Edits to a nanobody directed at a plant phosphatidylethanolamine-binding protein

The starting design was a 120-residue nanobody (VHH) that sat against several strands and adjoining loops of a phosphatidylethanolamine-binding protein from flowering plants (Mesangiospermae). All structures and outcomes described here were computed, and none was measured experimentally.

Target sequence: MSPPLEWYNLPQGTKSLSLVVQDIDAPDPNGPIVPWVIWVVTNIPPTLKGLPEGFSGKGEELGGDDAHLKEGNNDEKVPGWRGPKMPSHGHRFEFRLFALDDELNLGNKVTKDKLLEAVEGHVLGEAVLIAMS

Starting nanobody sequence: QVQLQESGGGLVQAGGSLRLSCAASGSLLSIYNSGWYRQAPGKQRELVAAIFSSGLINYANSVKGRFTISRDNAANTVYLQMNSLKPEDTAVYYCNVNSISFFGPGDDYWGQGTQVTVSS

Computed backbone of the complex, before any changes:
């Protein structure tokens, strides 16, 4: 179940947001190797002040301008939020939020790497939150 | 309160170079997203380059390969090195620092601007 998130003070000219969530202590905080992508979200409307708990899998229920929001593929190669299997506790989850000057035309199931490529030239602001699992 | 002072603008021939500086006081730049914007007469202000608190850097497509943003945390200053300047780069250049906040209100500060004029 995806966690709740709120954000404030988006830069002027923000037309969309994108979010990448990674477990930066994967597979284990005592021996991290490579971040594990948990969640990719694109085209979040700038009128949203956050995402509620359990939002993952519900983005297609949005209407109007909010209907452009898409969930991309995590490192389990499926859309939406997926935490690591058999997690040890005490992992740091990095929430990286990009405020963008345009919407991205990436469709469904975009990966982190394709998102990072697409935001180039469009980022007005970035925020990072570290949370413990 | 963060205060921002730009310098380094001026008149330059096409193909030339300038280096803009944005000196900050009142807080450390390392905790903010920092950027340069420009506004030409009759046009909307646009992002030129940003360097984020994470160290990630982003450029407008029109300046990639020609402009370089950097931050000197010891001098609390953000720079914009502008090479291969073109007449269309003529604008007032503004320094901005901001923070998007996950906890309460963030910050948004602007400098007064410095004129860059590129003659053909």
């Amino acid at each position: 179940m995806s966690p709740p998130l709120e954000w404030y003070n988006l830069p002027q000219g923000t037309k969309s947001l994108s979010l990448v969530v990674q477990d930066i202590d994967a597979p284990d905080p005592n021996g991290p190797i490579v971040p594990w992508v948990i969640w990719v979200v694109t085209n979040i409307p700038p009128t949203l002040k956050g995402l509620p708990e359990g939002f993952s899998g519900k983005g297609e229920e949005l209407g109007g301008d909010d209907a452009h929001l898409k969930e991309g593929n995590n490192d389990e190669k499926v859309p939406g939020w997926r935490g690591p299997k058999m997690p040890s506790h005490g992992h740091r989850f990095e929430f990286r939020l990009f405020a963008l000057d345009d919407e991205l035309n990436l469709g469904n199931k975009v990966t982190k790497d394709k998102l990072l490529e697409a935001v180039e030239g469009h980022v007005l602001g970035e925020a990072v939150l570290i949370a413990m699992s | 309160q963060v205060q921002l002072q730009e310098s380094g603008g001026g008149l330059v021939q096409a193909g030339g170079s300038l280096r803009l500086s944005c000196a900050a006081s009142g807080s450390l730049l390392s905790i903010y997203n920092s950027g340069w914007y420009r506004q030409a007469p009759g046009k909307q202000r646009e992002l030129v380059a940003a360097i984020f608190s994470s160290g990630l850097i982003n450029y407008a497509n029109s300046v990639k390969g020609r402009f370089t943003i950097s931050r000197d945390n010891a001098a609390n200053t953000v720079y914009l090195q502008m090479n291969s300047l073109k007449p269309e780069d003529t604008a007032v250049y503004y320094c901005n620092v901001n923070s998007i906040s996950f906890f309460g209100p963030g910050d948004d500060y602007w400098g007064q601007g410095t004129q860059v004029t590129v003659s053909s």

Numbering is sequential along each chain and follows no antibody scheme. In the nanobody's CDR3, I100 lay against target P11, G125, E126 and A127, F102 against target L5, L97, A127, V128 and L129, and F103 against target L129. The loop's backbone formed hydrogen bonds from S101 to target Y8 and from S99 and D107 to target N9. Binder N33 in CDR1 and S54 in CDR2 bonded to target E126, while F52 and N58 in CDR2 and framework L47 covered much of the target's G121 to E126 stretch.

With the starting design as the baseline, I31N/I57T/S101E raised predicted affinity. Binder positions 31 and 57 made no steady contact before or after, and E101 kept the backbone bond to target Y8. Nearby, binder F103 gained packing against target L5 and E6 and a backbone bond to E6. Closer pairing with this strand may explain the gain, although no single edit could be credited. The variant became the running best.

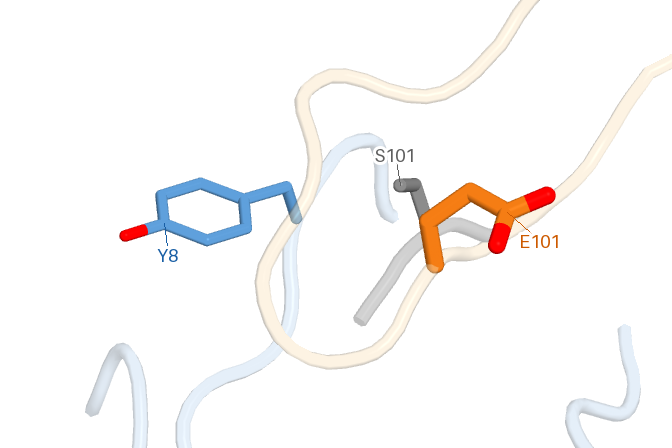
S101E beside target Y8, with the old side chain in gray, the new one in orange and the target in blue. In every panel, a dashed line is a polar contact in that particular model; the discussion ignores those that don't recur across predictions.

G104R/D107Q, when placed in the running best, seemed favorable to predicted binding. Binder R104 only grazed target Y8, as the glycine had, and Q107 retained the backbone bond to target N9. The pair made CDR3 less acidic, but the contacts did not explain the improvement. Both edits were carried forward.

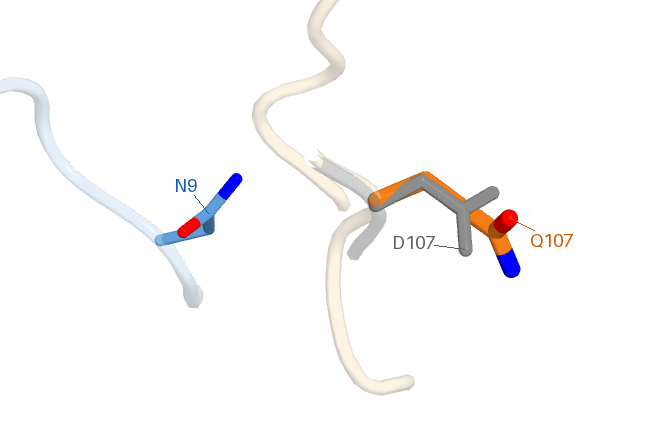
D107Q beside target N9.

Variant N33T was predicted to be affinity-lowering. The CDR1 asparagine had bonded to the backbone of target E126, whereas threonine only brushed target L124 and E126. Its shorter reach probably cost the bond, and a new contact between binder I100 and target L10 did not compensate. N33 was retained.

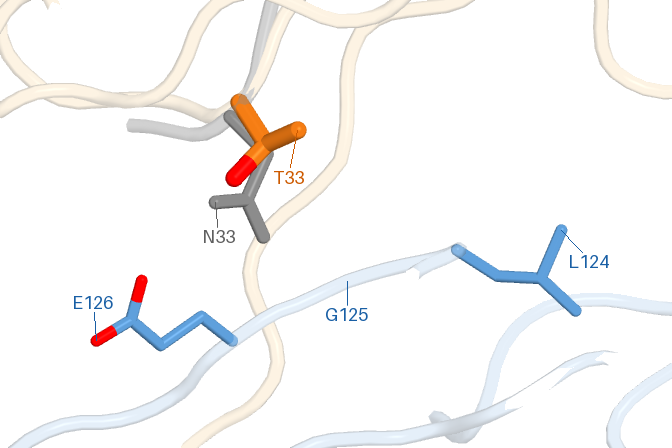
N33T with target L124, G125 and E126.

D108T gave a much better predicted binder. The CDR3 aspartate had scarcely reached target N9, but threonine formed a hydrogen bond to it. Binder N98 also gained a bond to the backbone of target N9, and binder N33 settled against target G125. A small, neutral hydroxyl side chain apparently suited this polar site better than a carboxylate, which is costly to withdraw from water. The edit joined the running best.

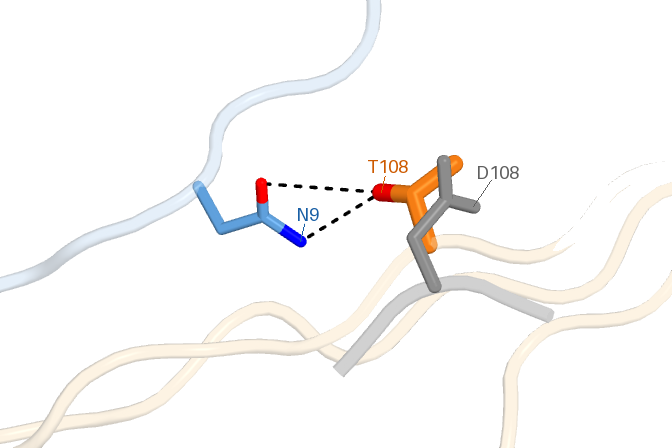
D108T beside target N9.

The F52T substitution enhanced modelled affinity. Threonine at this CDR2 position gave up the ring's contact with target L124, kept those with V123, G125 and E126, and added a hydrogen bond to E126. Binder L56 now met target F98, while binder N58 lost a bond to the backbone of target V123 but gained one to target D101 and a contact with H122. The smaller residue may have let CDR2 seat more closely while supplying a polar partner for the glutamate. The edit was kept.

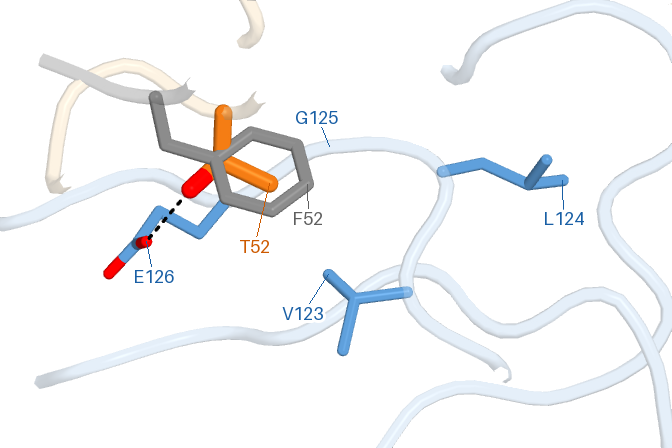
F52T with target V123, L124, G125 and E126.

Should E101T be made, the prediction was that recognition would continue essentially unaltered. Both binder residues paired with target Y8 through the backbone, an interaction that need not depend on the side chain and that serine had also made. The running best kept E101.

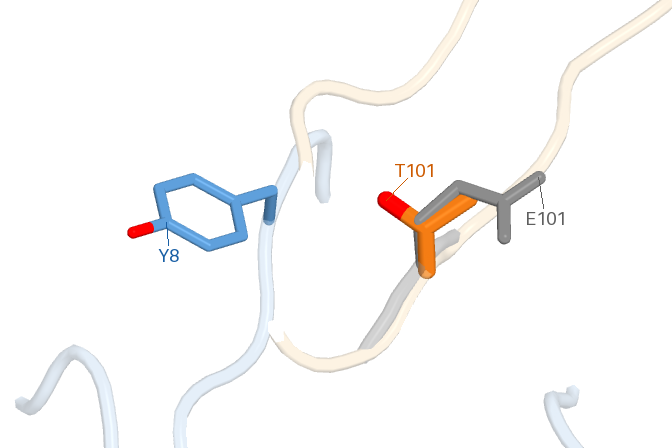
E101T beside target Y8.

With the running best as the baseline, F102R greatly lowered predicted affinity. The phenylalanine had nestled among target L5, W7, L97, A127, V128 and L129, of which arginine retained only L129. Binder I100 also lost target G125, and binder F103 lost target L5 and its backbone bond to E6. A charged group was presumably ill suited to this hydrophobic patch and unsettled its neighbors. The edit was dropped.

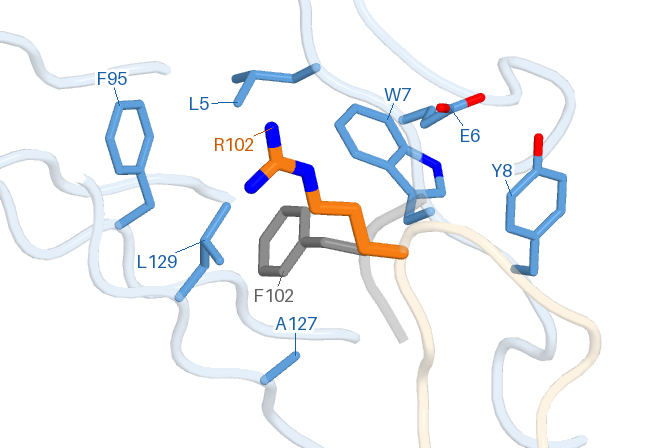
F102R with target residues including L5, W7, A127 and L129.

F103I/R104W appeared strongly unfavorable to computed binding. Binder F103 had rested on target L5, E6 and L129 and bonded to the E6 backbone, but isoleucine made only glancing contact with target Y8 and L129. W104 remained as marginal to target Y8 as arginine had been, and binder N58 regained its bond to target V123. Loss of the phenylalanine seemed the likelier cause, though the edits were not separated. Neither was kept.

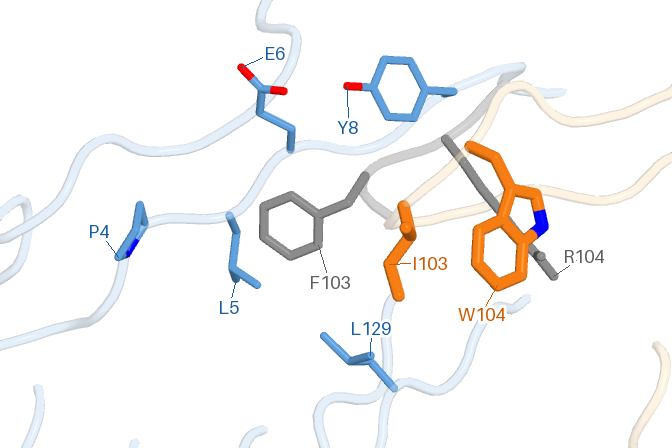
F103I/R104W with target P4, L5, E6, Y8 and L129.

Variant S99R/G106P was predicted to be sharply affinity-lowering. Binder S99 had bonded through its backbone to target N9, and G106 had lain at the fringe of target Y8 and N9. The variant could not be placed reliably on the target, so no new contacts could be read. A bulky arginine or a rigid proline might have disturbed the shape of CDR3. The running best was unchanged.

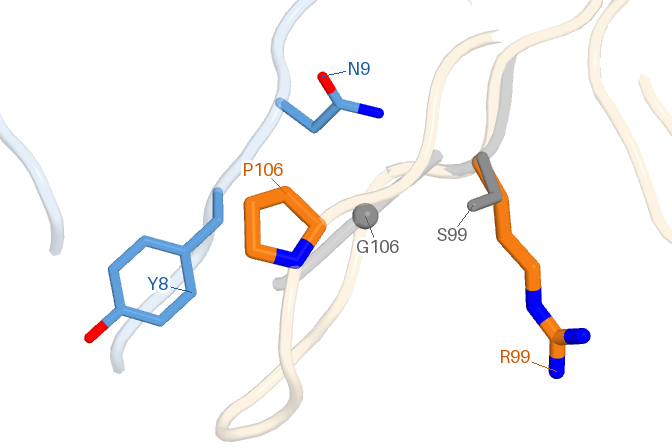
S99R/G106P with target Y8 and N9.

P105F gave a much worse predicted binder. The CDR3 proline had hardly touched target Y8, yet its replacement left no dependable binding arrangement. Because proline restricts the backbone, its contribution may have been to hold the loop in shape, although poor accommodation of the ring was also possible. P105 stayed.

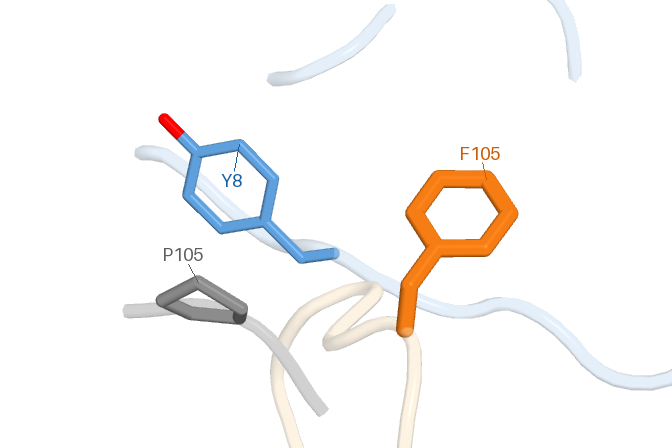
P105F near target Y8, with the variant laid onto the earlier design's pose.

The N58D/I100V/F102K substitutions greatly reduced expected affinity. Binder N58 had bonded to target D101, I100 had spanned target L10, P11 and G125 to A127, and F102 had occupied the hydrophobic patch. The variant's placement was too uncertain to assign contacts. An aspartate near target D101 and a lysine among nonpolar residues were both plausible liabilities, as was the shorter valine. All three edits were discarded.

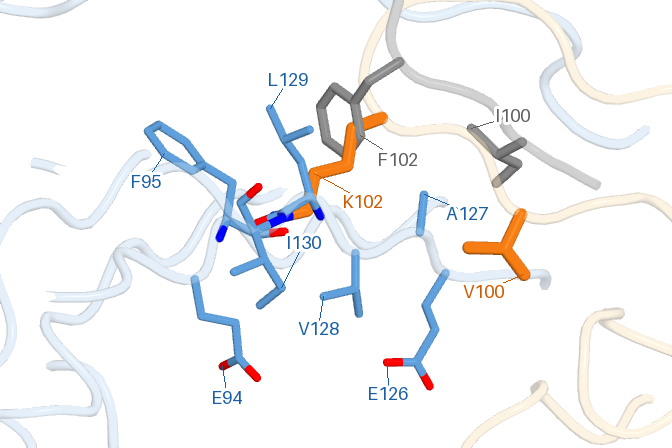
F102K and I100V with target residues including F95, A127, V128 and L129, with the variant laid onto the earlier design's pose.

Were F103V made, recognition was predicted to deteriorate. Valine merely skimmed target Y8, losing the ring's contacts with target L5, E6 and L129 along with the backbone bond to E6. This single edit showed that binder position 103 mattered in its own right, and suggested that side-chain packing helped hold the backbone against the target strand. F103 was retained.

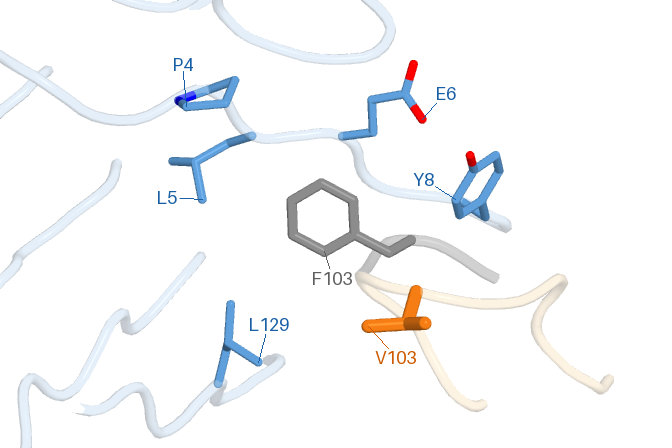
F103V with target P4, L5, E6, Y8 and L129.

Relative to the running best, I100V/F103L lowered computed affinity. Binder V100 kept target L10, P11 and A127 but no longer reached G125 or E126. Binder L103 preserved the backbone bond to target E6 and the contact with L129, but lost packing against L5 and E6. Between them, binder F102 exchanged target L5 for F95. Both replacements were hydrophobic but smaller, so the loss probably reflected less complete packing. The pair was not adopted.

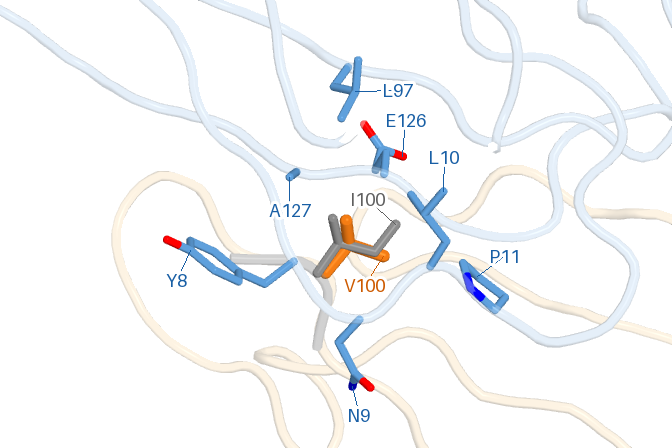
I100V with target residues including L10, P11, E126 and A127.

F102R/Q107T, when placed in the running best, seemed highly unfavorable to predicted binding. Binder T107 maintained the backbone bond to target N9. R102 again held only target L129, and its neighbors I100 and F103 lost the same contacts as with F102R alone. The arginine was therefore probably sufficient to explain the decline, leaving the effect of Q107T unresolved. Neither edit was carried forward.

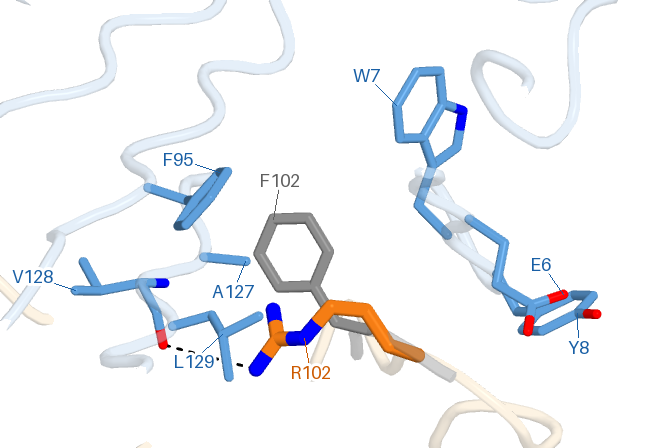
F102R with target residues including W7, A127, V128 and L129.

Variant I100G was computed to be strongly affinity-lowering. Glycine kept none of the isoleucine's contacts with target L10, P11 and G125 to A127. The backbone bonds from binder S99 to target N9 and from binder E101 to target Y8 disappeared, as did the contact of binder L56 with target F98. Binder F102 instead paired with target Y8 and met P11 and A99, suggesting that the loop had slipped out of register to fill the vacancy. I100 was kept.

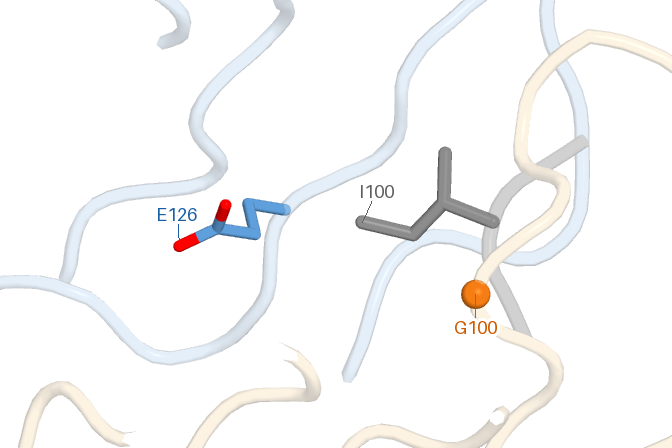
I100G near target E126, with the old binder laid onto the new pose.

N58L/F102L/P105M gave a far worse binder in the prediction. Binder L58 lay against target D101 and G121 to L124 but could not make the asparagine's hydrogen bond. L102 reached only target W7 and L129, and M105 lost the proline's faint contact with target Y8. New contacts from binder L56 to target V123 and from binder F103 to target P4 did not make up the difference. The lost bond, thinner packing and a looser loop could each have contributed, and the variant was set aside.

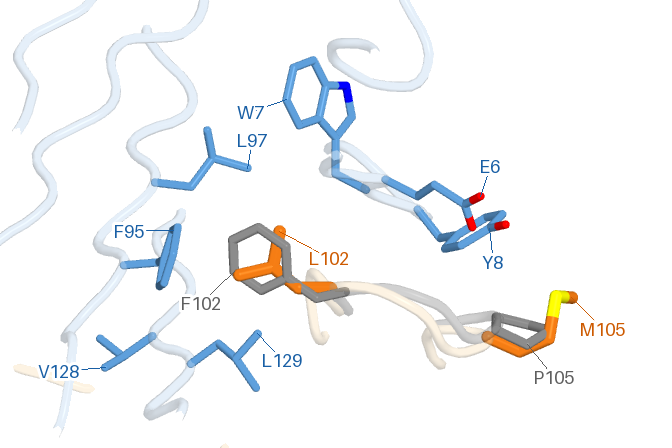
F102L and P105M with target residues including W7, Y8, L97 and L129.

The F103L/R104N/G106A substitutions greatly reduced modelled affinity. Binder L103 lost the phenylalanine's packing and its backbone bond to target E6, and only grazed target Y8. N104 stayed peripheral to target Y8, and A106 to target N9. Binder P105 moved against target Y8, while F102 lost target W7. Since leucine had kept the backbone bond in I100V/F103L, the accompanying edits may have altered the loop here, although their roles could not be separated. The edits were not kept.

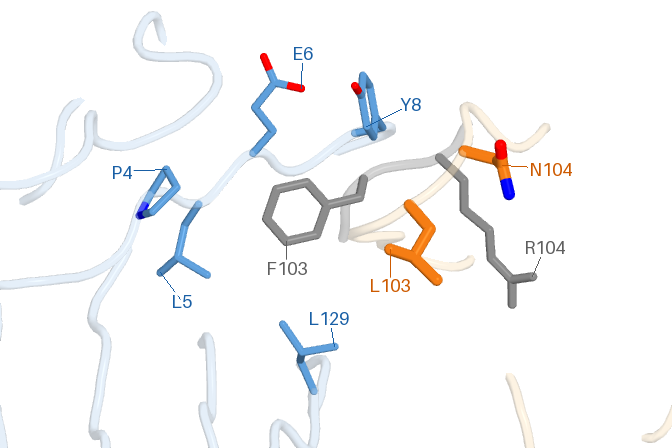
F103L and R104N with target P4, L5, E6, Y8 and L129.

The best design overall carried I31N/F52T/I57T/S101E/G104R/D107Q/D108T. It was predicted to bind far better than the starting design, and its interface was modelled with confidence.

Final nanobody sequence: QVQLQESGGGLVQAGGSLRLSCAASGSLLSNYNSGWYRQAPGKQRELVAAITSSGLTNYANSVKGRFTISRDNAANTVYLQMNSLKPEDTAVYYCNVNSIEFFRPGQTYWGQGTQVTVSS

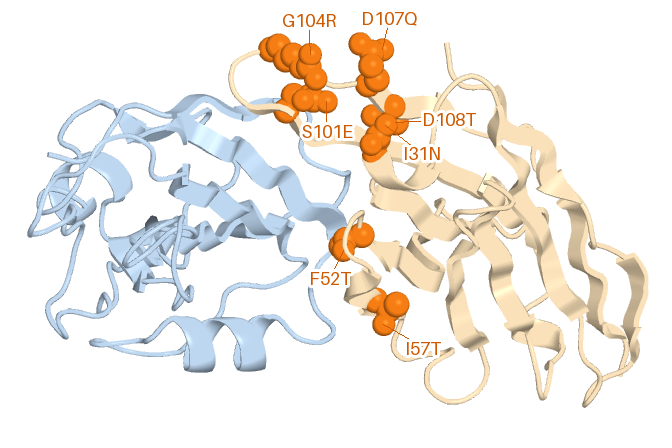
The final complex, with the target in pale blue, the binder in pale orange and the side chains that differ from the start as orange spheres.

The predictions favored a binder that presented three large hydrophobic side chains from CDR3: isoleucine at 100 between target P11 and the G125 to A127 strand, phenylalanine at 102 on the patch around target W7, L97 and V128, and phenylalanine at 103 over target L5 and L129. Backbone bonds to target E6, Y8 and N9 accompanied this packing, and those from binder positions 101 and 107 survived several changes of side chain. Around this core, small neutral polar residues were preferred, with T108 bonding to target N9, and T52 and N33 to target E126. Binder S54, N58 and N98 added further hydrogen bonds, though none was edited alone.

The predictions disfavored a positive charge at binder position 102, smaller side chains at 100 or 103, and a shorter one at 33. Every variant that replaced binder P105 or G106 also fared much worse, although only P105F was tested alone, so a loop residue with little target contact could not be assumed free to change.